# Substitutions in a nanobody directed at a DUF1801 protein

A tyrosine on a surface loop marks the site studied here on a DUF1801 domain-containing protein from Burkholderiales. Nearby lie a helix bearing proline, valine, alanine and methionine, and a polar loop that includes an aspartate. The binder is a nanobody (VHH). Every structure and outcome below comes from computer prediction, and none from laboratory measurement.

Target sequence: MPATYAAIKRAVIDVVDDFASKDDVVDNYKPSGGKLYDAKTKLITLYINDPVLAMMPIRFNKALRKVAGSGWKNVGSLDLMKKKTIGDLIKLACSAAKVTVSAGEPT

Starting nanobody: DVQLVESGGGLVQAGGSLRLSCAASGFTIALHIMYWGRQAPGKGREWVSGIDPKGGITAYASSVKGRFTISRDNAKNTLYLQMNNLKPEDTALYYCVKKGRGKKDRGRRNPGFDYWGQGTQVTVSS

Folding the sequences together gives this model.
Amino acid sequence: MPATYAAIKRAVIDVVDDFASKDDVVDNYKPSGGKLYDAKTKLITLYINDPVLAMMPIRFNKALRKVAGSGWKNVGSLDLMKKKTIGDLIKLACSAAKVTVSAGEPT
Amino acid sequence: DVQLVESGGGLVQAGGSLRLSCAASGFTIALHIMYWGRQAPGKGREWVSGIDPKGGITAYASSVKGRFTISRDNAKNTLYLQMNNLKPEDTALYYCVKKGRGKKDRGRRNPGFDYWGQGTQVTVSS
């Protein structure tokens, strides 16, 4: 099954959600404007900084491989630590999955 | 009432080893990503090593990879940093850090900030 931007975006957001701040006393993150996550969302506002990004590769690669299949190229800590937004992660994931991003697909 | 108390710093010759400990109170470290940061004289803070809640995933800054090992003991609510083959460049105030988390507060939340302890000084002499 060929990978799509939508499937990759969903997988990236699910991984980000796994690493975003969660505990037993849960708040929903409600950035100004009521949205939870989109491509413009800065990772630091979800408490995802460089040490968190450096730990992401195992979960990121596992989740994206399920969506992208045998063509997936694993990403490393250094690839992820350079990223500032969810859109940056989506772009990285699309590149690693060899999925072309159309002009109307946010990154 | 989050508290992070670092210990185990000191003066050591280059090539030596130190083991840092961080006793946490006011929260259960088992639910949180934890990391060590440091600040060398005249420089900004930088992260050193991080560890996921269960301890299965670790990460290291390139300058310490292969020499430092982060670990956690969730039963003792304690974070560790084993530092081997220390270099003068490792001289810094080392901080235990709890990754910031949001809390529900009447349907609104402020961004959580990472909590930094007071630090323990590590000085590596030539």

Residues are numbered sequentially along each chain, without an antibody numbering scheme. In the starting model, the nanobody's I33, Y35, W47, I57 and A59 cover the target's helical patch of P51, V52, A54 and M55, with W47 also reaching M81. From CDR3, K99 and P111 lie against the target's Y47, R101 pairs with its D23, and D114 hydrogen-bonds to its N49.

Each mutant carries one substitution in the working design, the best sequence found up to that point.

## 1. G102R

Computed binding to the target is unaltered by G102R. The CDR3 glycine only grazes the target's S21, D23, V25 and Y47, whereas arginine rests against S21 and K22. The pose shifts, bringing the binder's I33 onto the target's F19 while its R101 loses packing against D23. These changes may cancel, and G102 stays.

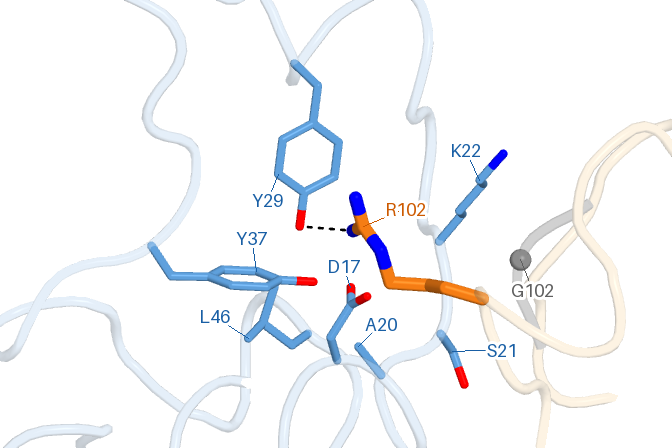
G102R near the target's A20, S21 and K22, with the old binder laid onto the new pose, the old side chain gray, the new one orange and target residues blue. The close-ups each come from a single predicted structure, whose polar contacts are dashed; only those that persist from model to model count as bonds in the text.

## 2. G112S

Within CDR3, G112S does not alter predicted affinity. Glycine brushes the target's Y47, and serine makes no lasting contact. The loop apparently tolerates a small side chain here, but the substitution is not kept.

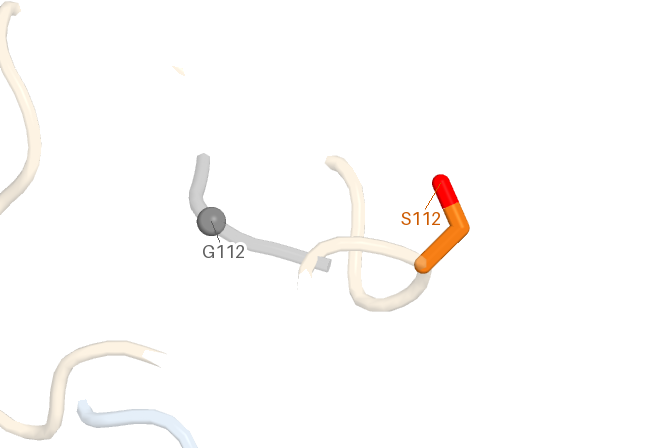
G112S, with the old binder laid onto the new pose and no target residue close enough to draw.

## 3. D52H

The D52H mutant keeps its predicted affinity. In CDR2, aspartate scarcely reaches the target's M55, while histidine hydrogen-bonds to the backbone of D18 and lies against F19. However, the binder's K54 now approaches the like-charged R59 of the target, and its W47, R101 and D114 lose contacts with M81, D23 and N49, respectively. The local gain seems to be offset elsewhere, and D52 remains.

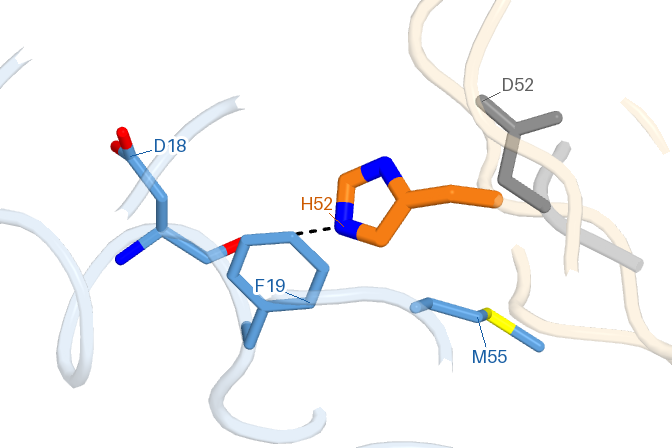
D52H beside the target's D18, F19 and M55.

## 4. L31V

By the model's reckoning, L31V binds as well as the working design. This CDR1 leucine has no steady partner on the target, and valine only skims D24. Shortening a side chain so peripheral appears to matter little, and leucine stays.

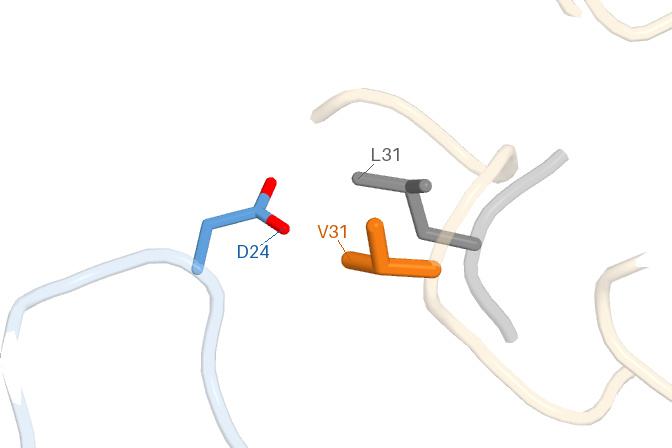
L31V near the target's D24.

## 5. R101K

With R101K, predicted affinity rises. The CDR3 arginine packs against the target's D23 and forms a salt bridge with it, whereas lysine has only glancing contacts with S21, D23 and Y47. The contacts do not explain the gain, though it shows that a modelled salt bridge need not mark the best residue for a position. R101K enters the working design.

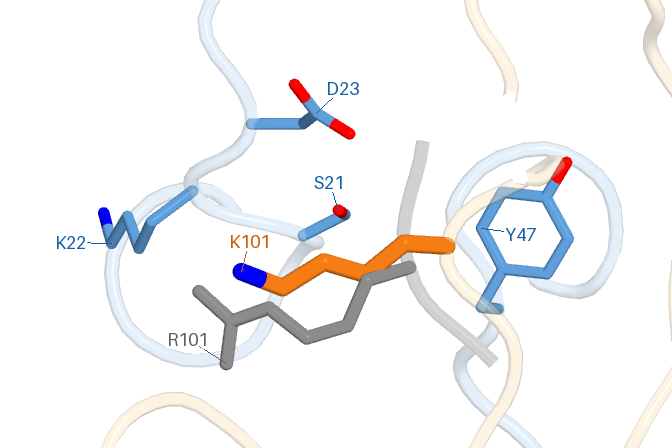
R101K among the target's S21, K22, D23 and Y47.

## 6. P111W

The calculation for P111W gives weaker binding. In the working design, this CDR3 proline sits against the target's I44 and T45; with tryptophan, the nanobody cannot be placed confidently. Exchanging a compact ring that restrains the backbone for a bulky one may crowd the contact or reshape the loop. Proline is retained.

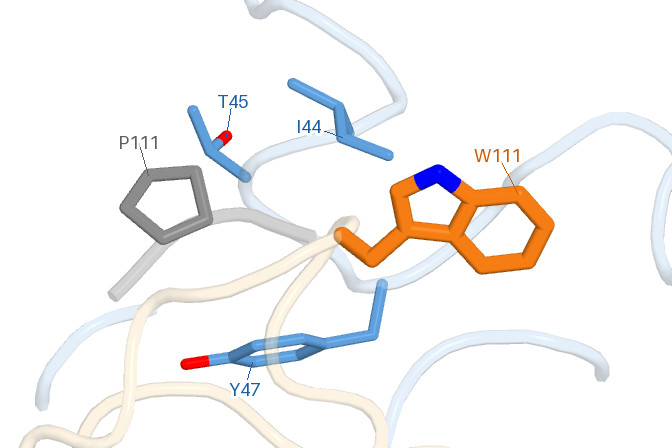
P111W laid onto the earlier design's pose, beside the target's I44, T45 and Y47.

## 7. R108K

In CDR3, R108K leaves predicted affinity unchanged. Neither arginine nor lysine touches the target consistently, and the positive charge is conserved, so little appears to be at stake. The working design keeps R108.

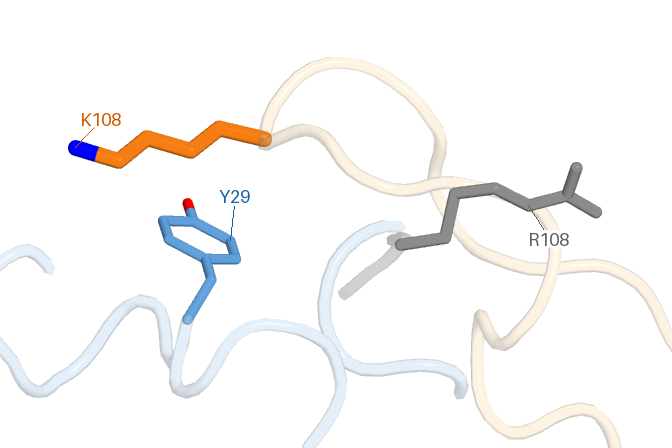
R108K near the target's Y29, with the old binder laid onto the new pose.

## 8. K99Y

The K99Y mutant loses predicted affinity. This CDR3 lysine hydrogen-bonds to the backbone of the target's Y47 and packs against Y47, N49 and V52. Tyrosine yields no reliable binding arrangement. Its rigid ring probably fits poorly where a slender, flexible chain reaches the backbone, and it is not adopted.

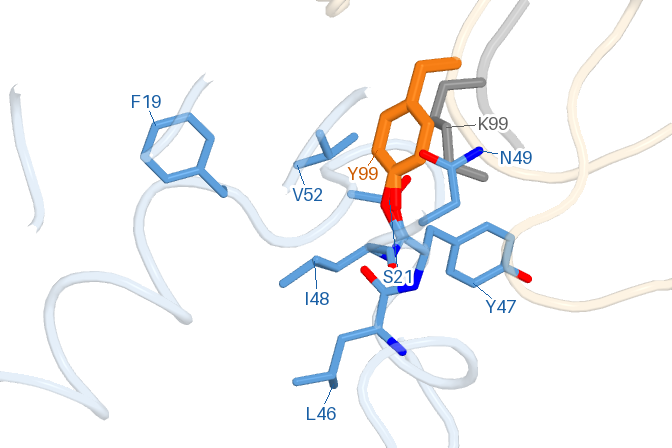
K99Y among the target's F19, S21, Y47, N49 and V52.

## 9. D105T

The model rates D105T a weaker binder than the working design. The CDR3 aspartate makes only faint contact with the target's V25, yet threonine leaves the pose uncertain. So small a contact does not account for the loss; the aspartate may instead support the loop's shape. D105 stays.

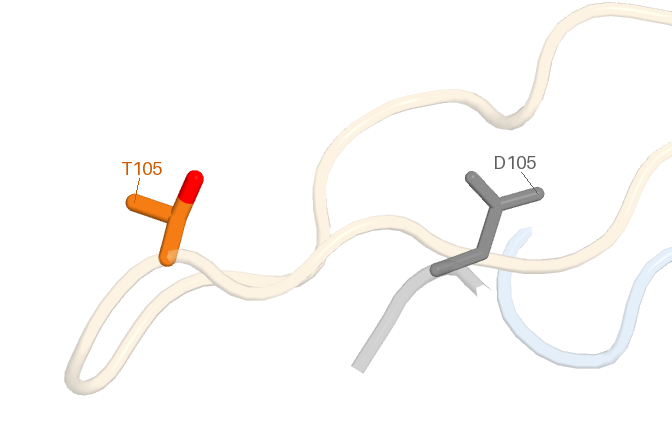
D105T laid onto the earlier design's pose, with no target residue within drawing range.

## 10. K101N

With K101N, computed affinity stays where it was. Lysine's light contacts with the target's S21, D23 and Y47 give way to equally light ones with S21 and K22. The pose moves, and the binder's I33 leaves the target's V52. Positive charge seems dispensable at this CDR3 position, although lysine is kept.

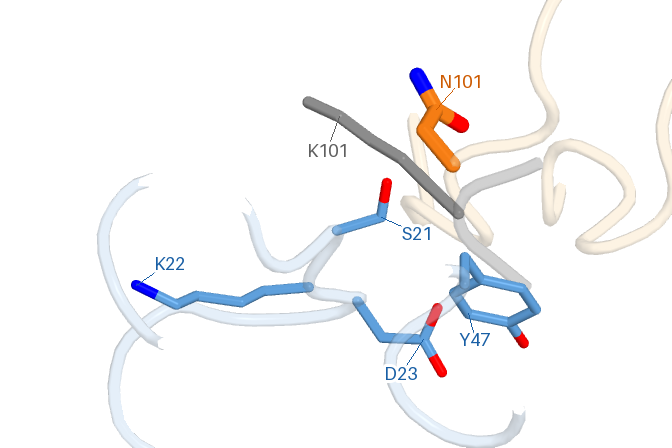
K101N near the target's S21, K22, D23 and Y47.

## 11. K101V

Computed for K101V, binding is likewise unaltered. In place of lysine's loose contacts, valine forms a hydrogen bond to the target's S21 through its own backbone. Since lysine, asparagine and valine fare alike, the earlier gain may owe more to removing arginine than to any particular replacement. K101 remains.

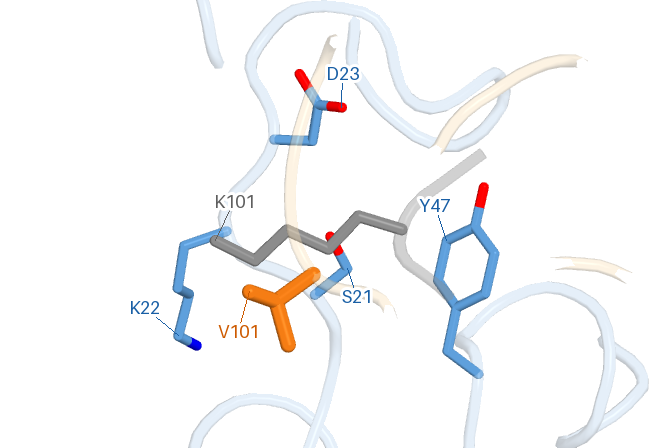
K101V beside the target's S21, K22, D23 and Y47.

## 12. N110V

Within CDR3, N110V decreases predicted affinity. Asparagine just reaches the target's Y47, while valine has no stable contact and the nanobody takes a different pose. Asparagine accepts backbone turns that branched valine disfavors, so a change in loop shape is a plausible cause. N110 is retained.

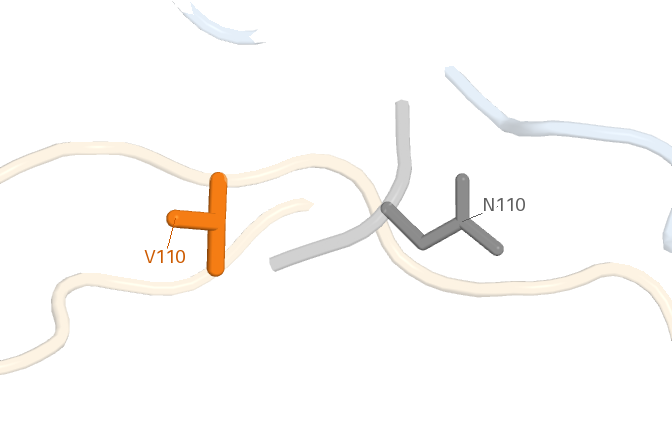
N110V, with the old binder laid onto the new pose and no target residue near enough to show.

## 13. I51V

The I51V mutant holds its predicted affinity. Both residues at this CDR2 position merely brush the target's M55, so isoleucine's extra carbon seems to contribute little. The working design is unchanged.

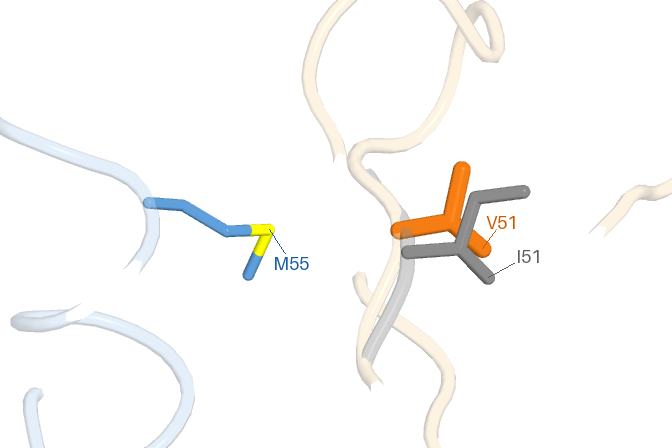
I51V near the target's M55.

## 14. K99Q

By the model's reckoning, K99Q is a far stronger binder than the working design. Glutamine preserves lysine's hydrogen bond to the backbone of the target's Y47 and adds another to the backbone of F19. It packs against S21 and Y47, giving up N49 and V52. Elsewhere, the binder's I33 gains contact with the target's F19, and its Y35 hydrogen-bonds to N49.

A neutral amide can both donate and accept hydrogen bonds, and it costs less to bury than a charged amine. Glutamine therefore seems well suited to linking these two stretches of target backbone. K99Q joins R101K in the working design.

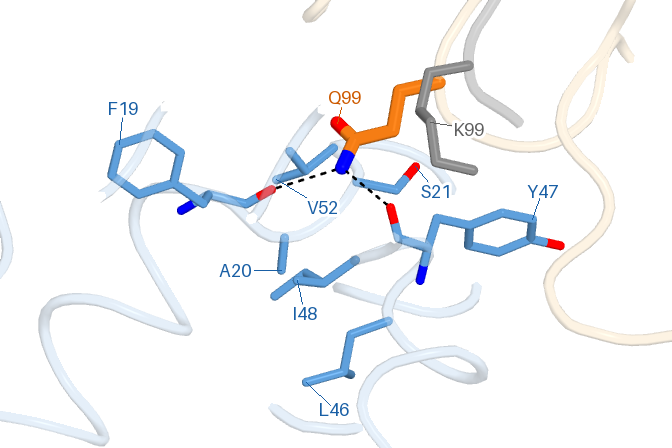
K99Q among the target's F19, S21, Y47 and V52.

## 15. L31F

With L31F, predicted affinity holds steady. The CDR1 leucine now grazes the target's K22, and phenylalanine does no more. The larger ring apparently finds no surface to cover, so L31 stays.

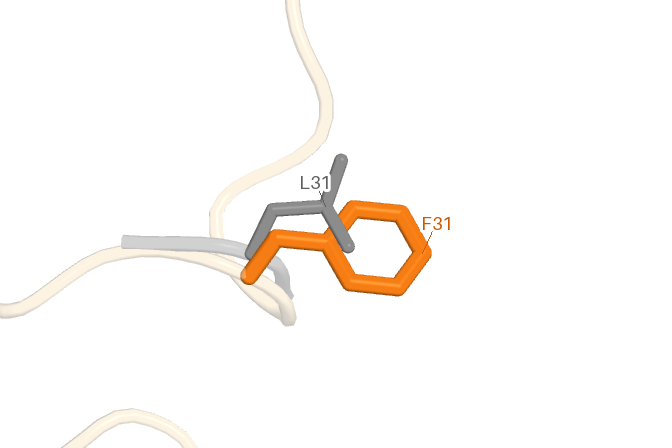
L31F, with no target residue close enough to draw.

## 16. A59L

The computed result for A59L is much weaker binding. This CDR2 alanine fits against the target's A54 and M55. Leucine touches both and adds P51, but the binder's framework residue W47 loses its contact with A54. The larger side chain probably wedges apart surfaces that already fit closely, despite its suitably nonpolar chemistry. Alanine is retained.

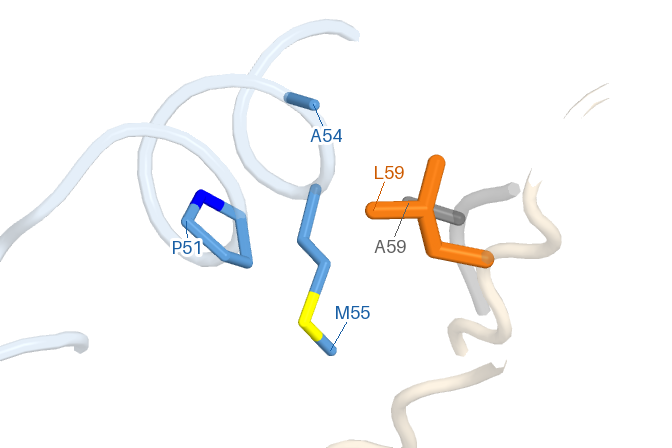
A59L against the target's P51, A54 and M55.

## 17. G50S

Within CDR2, G50S has no clear effect on predicted affinity. Glycine hardly touches the target's M55, whereas serine packs against it and hydrogen-bonds to the backbone of P51. The cost of removing water from the hydroxyl may offset the new bond. G50 remains.

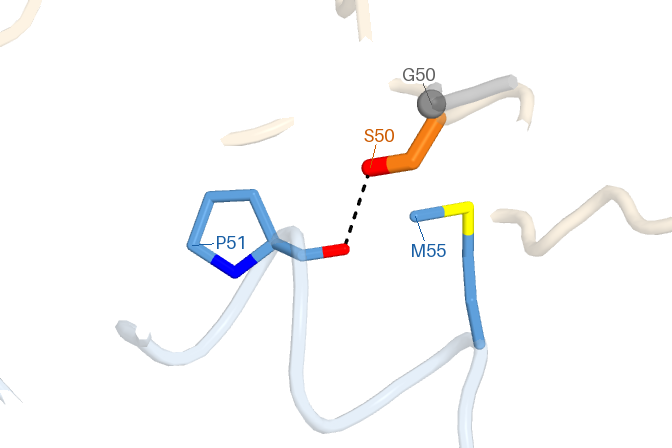
G50S beside the target's P51 and M55.

## 18. L31H

The L31H mutant retains its predicted affinity. Histidine, like leucine, only skims the target's K22. Branched, aromatic and polar side chains all fare alike at this CDR1 position, as expected at the rim of an interface, and leucine is kept.

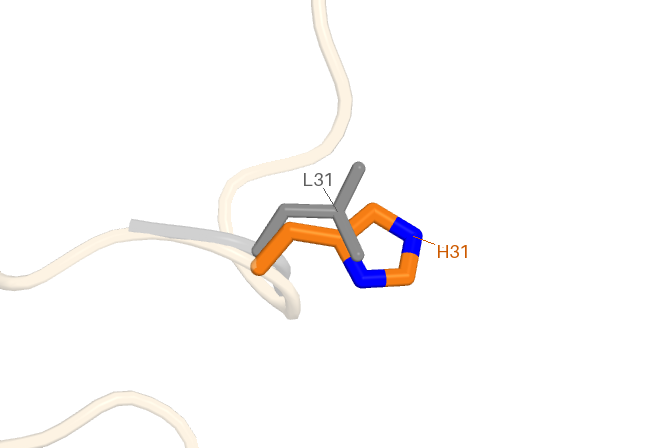
L31H, with no target residue near enough to show.

## 19. Q99A

The model judges Q99A a far weaker binder than the working design. Alanine cannot make glutamine's hydrogen bonds to the backbone of the target's F19 and Y47, and no dependable pose emerges. Together with the tyrosine and lysine results, this suggests that the position needs reach, a slim shape and preferably a neutral polar tip. Q99 stays.

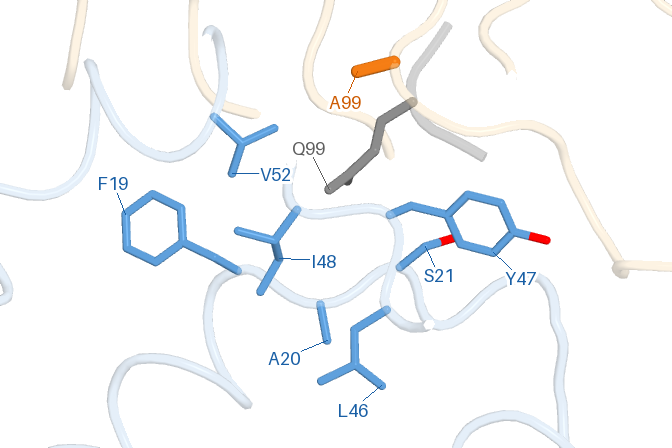
Q99A among the target's F19, S21, Y47 and V52.

## What the target wants from a binder

The best design carries R101K and K99Q. It has a confidently modelled interface and is predicted to bind far better than the starting nanobody.

Final sequence: DVQLVESGGGLVQAGGSLRLSCAASGFTIALHIMYWGRQAPGKGREWVSGIDPKGGITAYASSVKGRFTISRDNAKNTLYLQMNNLKPEDTALYYCVKQGKGKKDRGRRNPGFDYWGQGTQVTVSS

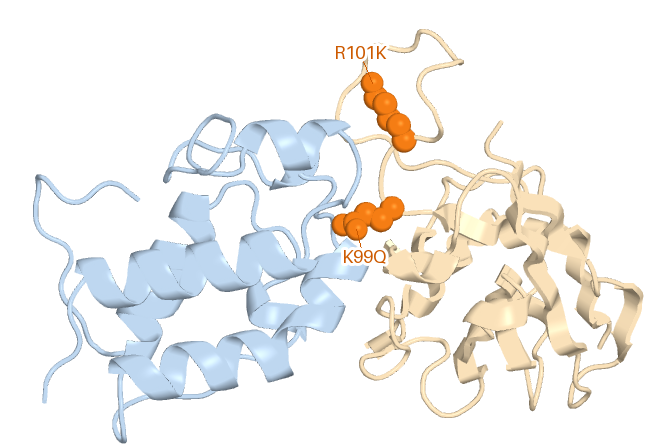
The whole final complex, with the target pale blue, the binder pale orange and side chains that differ from the start as orange spheres.

The predictions favor close nonpolar packing on the target's helix. The binder's I33 covers F19, V52 and M55; its Y35 and W47 meet P51; and its I57 lies against M55 and R59. Binder position 59 does much better with alanine than with leucine, apparently leaving W47 room to reach the target's A54.

Beside this patch, the predictions favor glutamine at binder position 99, bridging the backbones of the target's F19 and Y47. Around it, the binder's Y35 and D114 hydrogen-bond to N49, its K98 forms a salt bridge with D23, and its K101 rests on Y47. Position 101 accepts lysine, asparagine or valine, while arginine fares worse than lysine. Added contacts at binder positions 50, 52 and 102 bring no predicted benefit, and position 31 is permissive.

The predictions argue against bulk at binder positions 59 and 111, against an aromatic ring or a very short side chain at 99, and against replacing D105 or N110 with the branched residues tried, however lightly those two touch the target.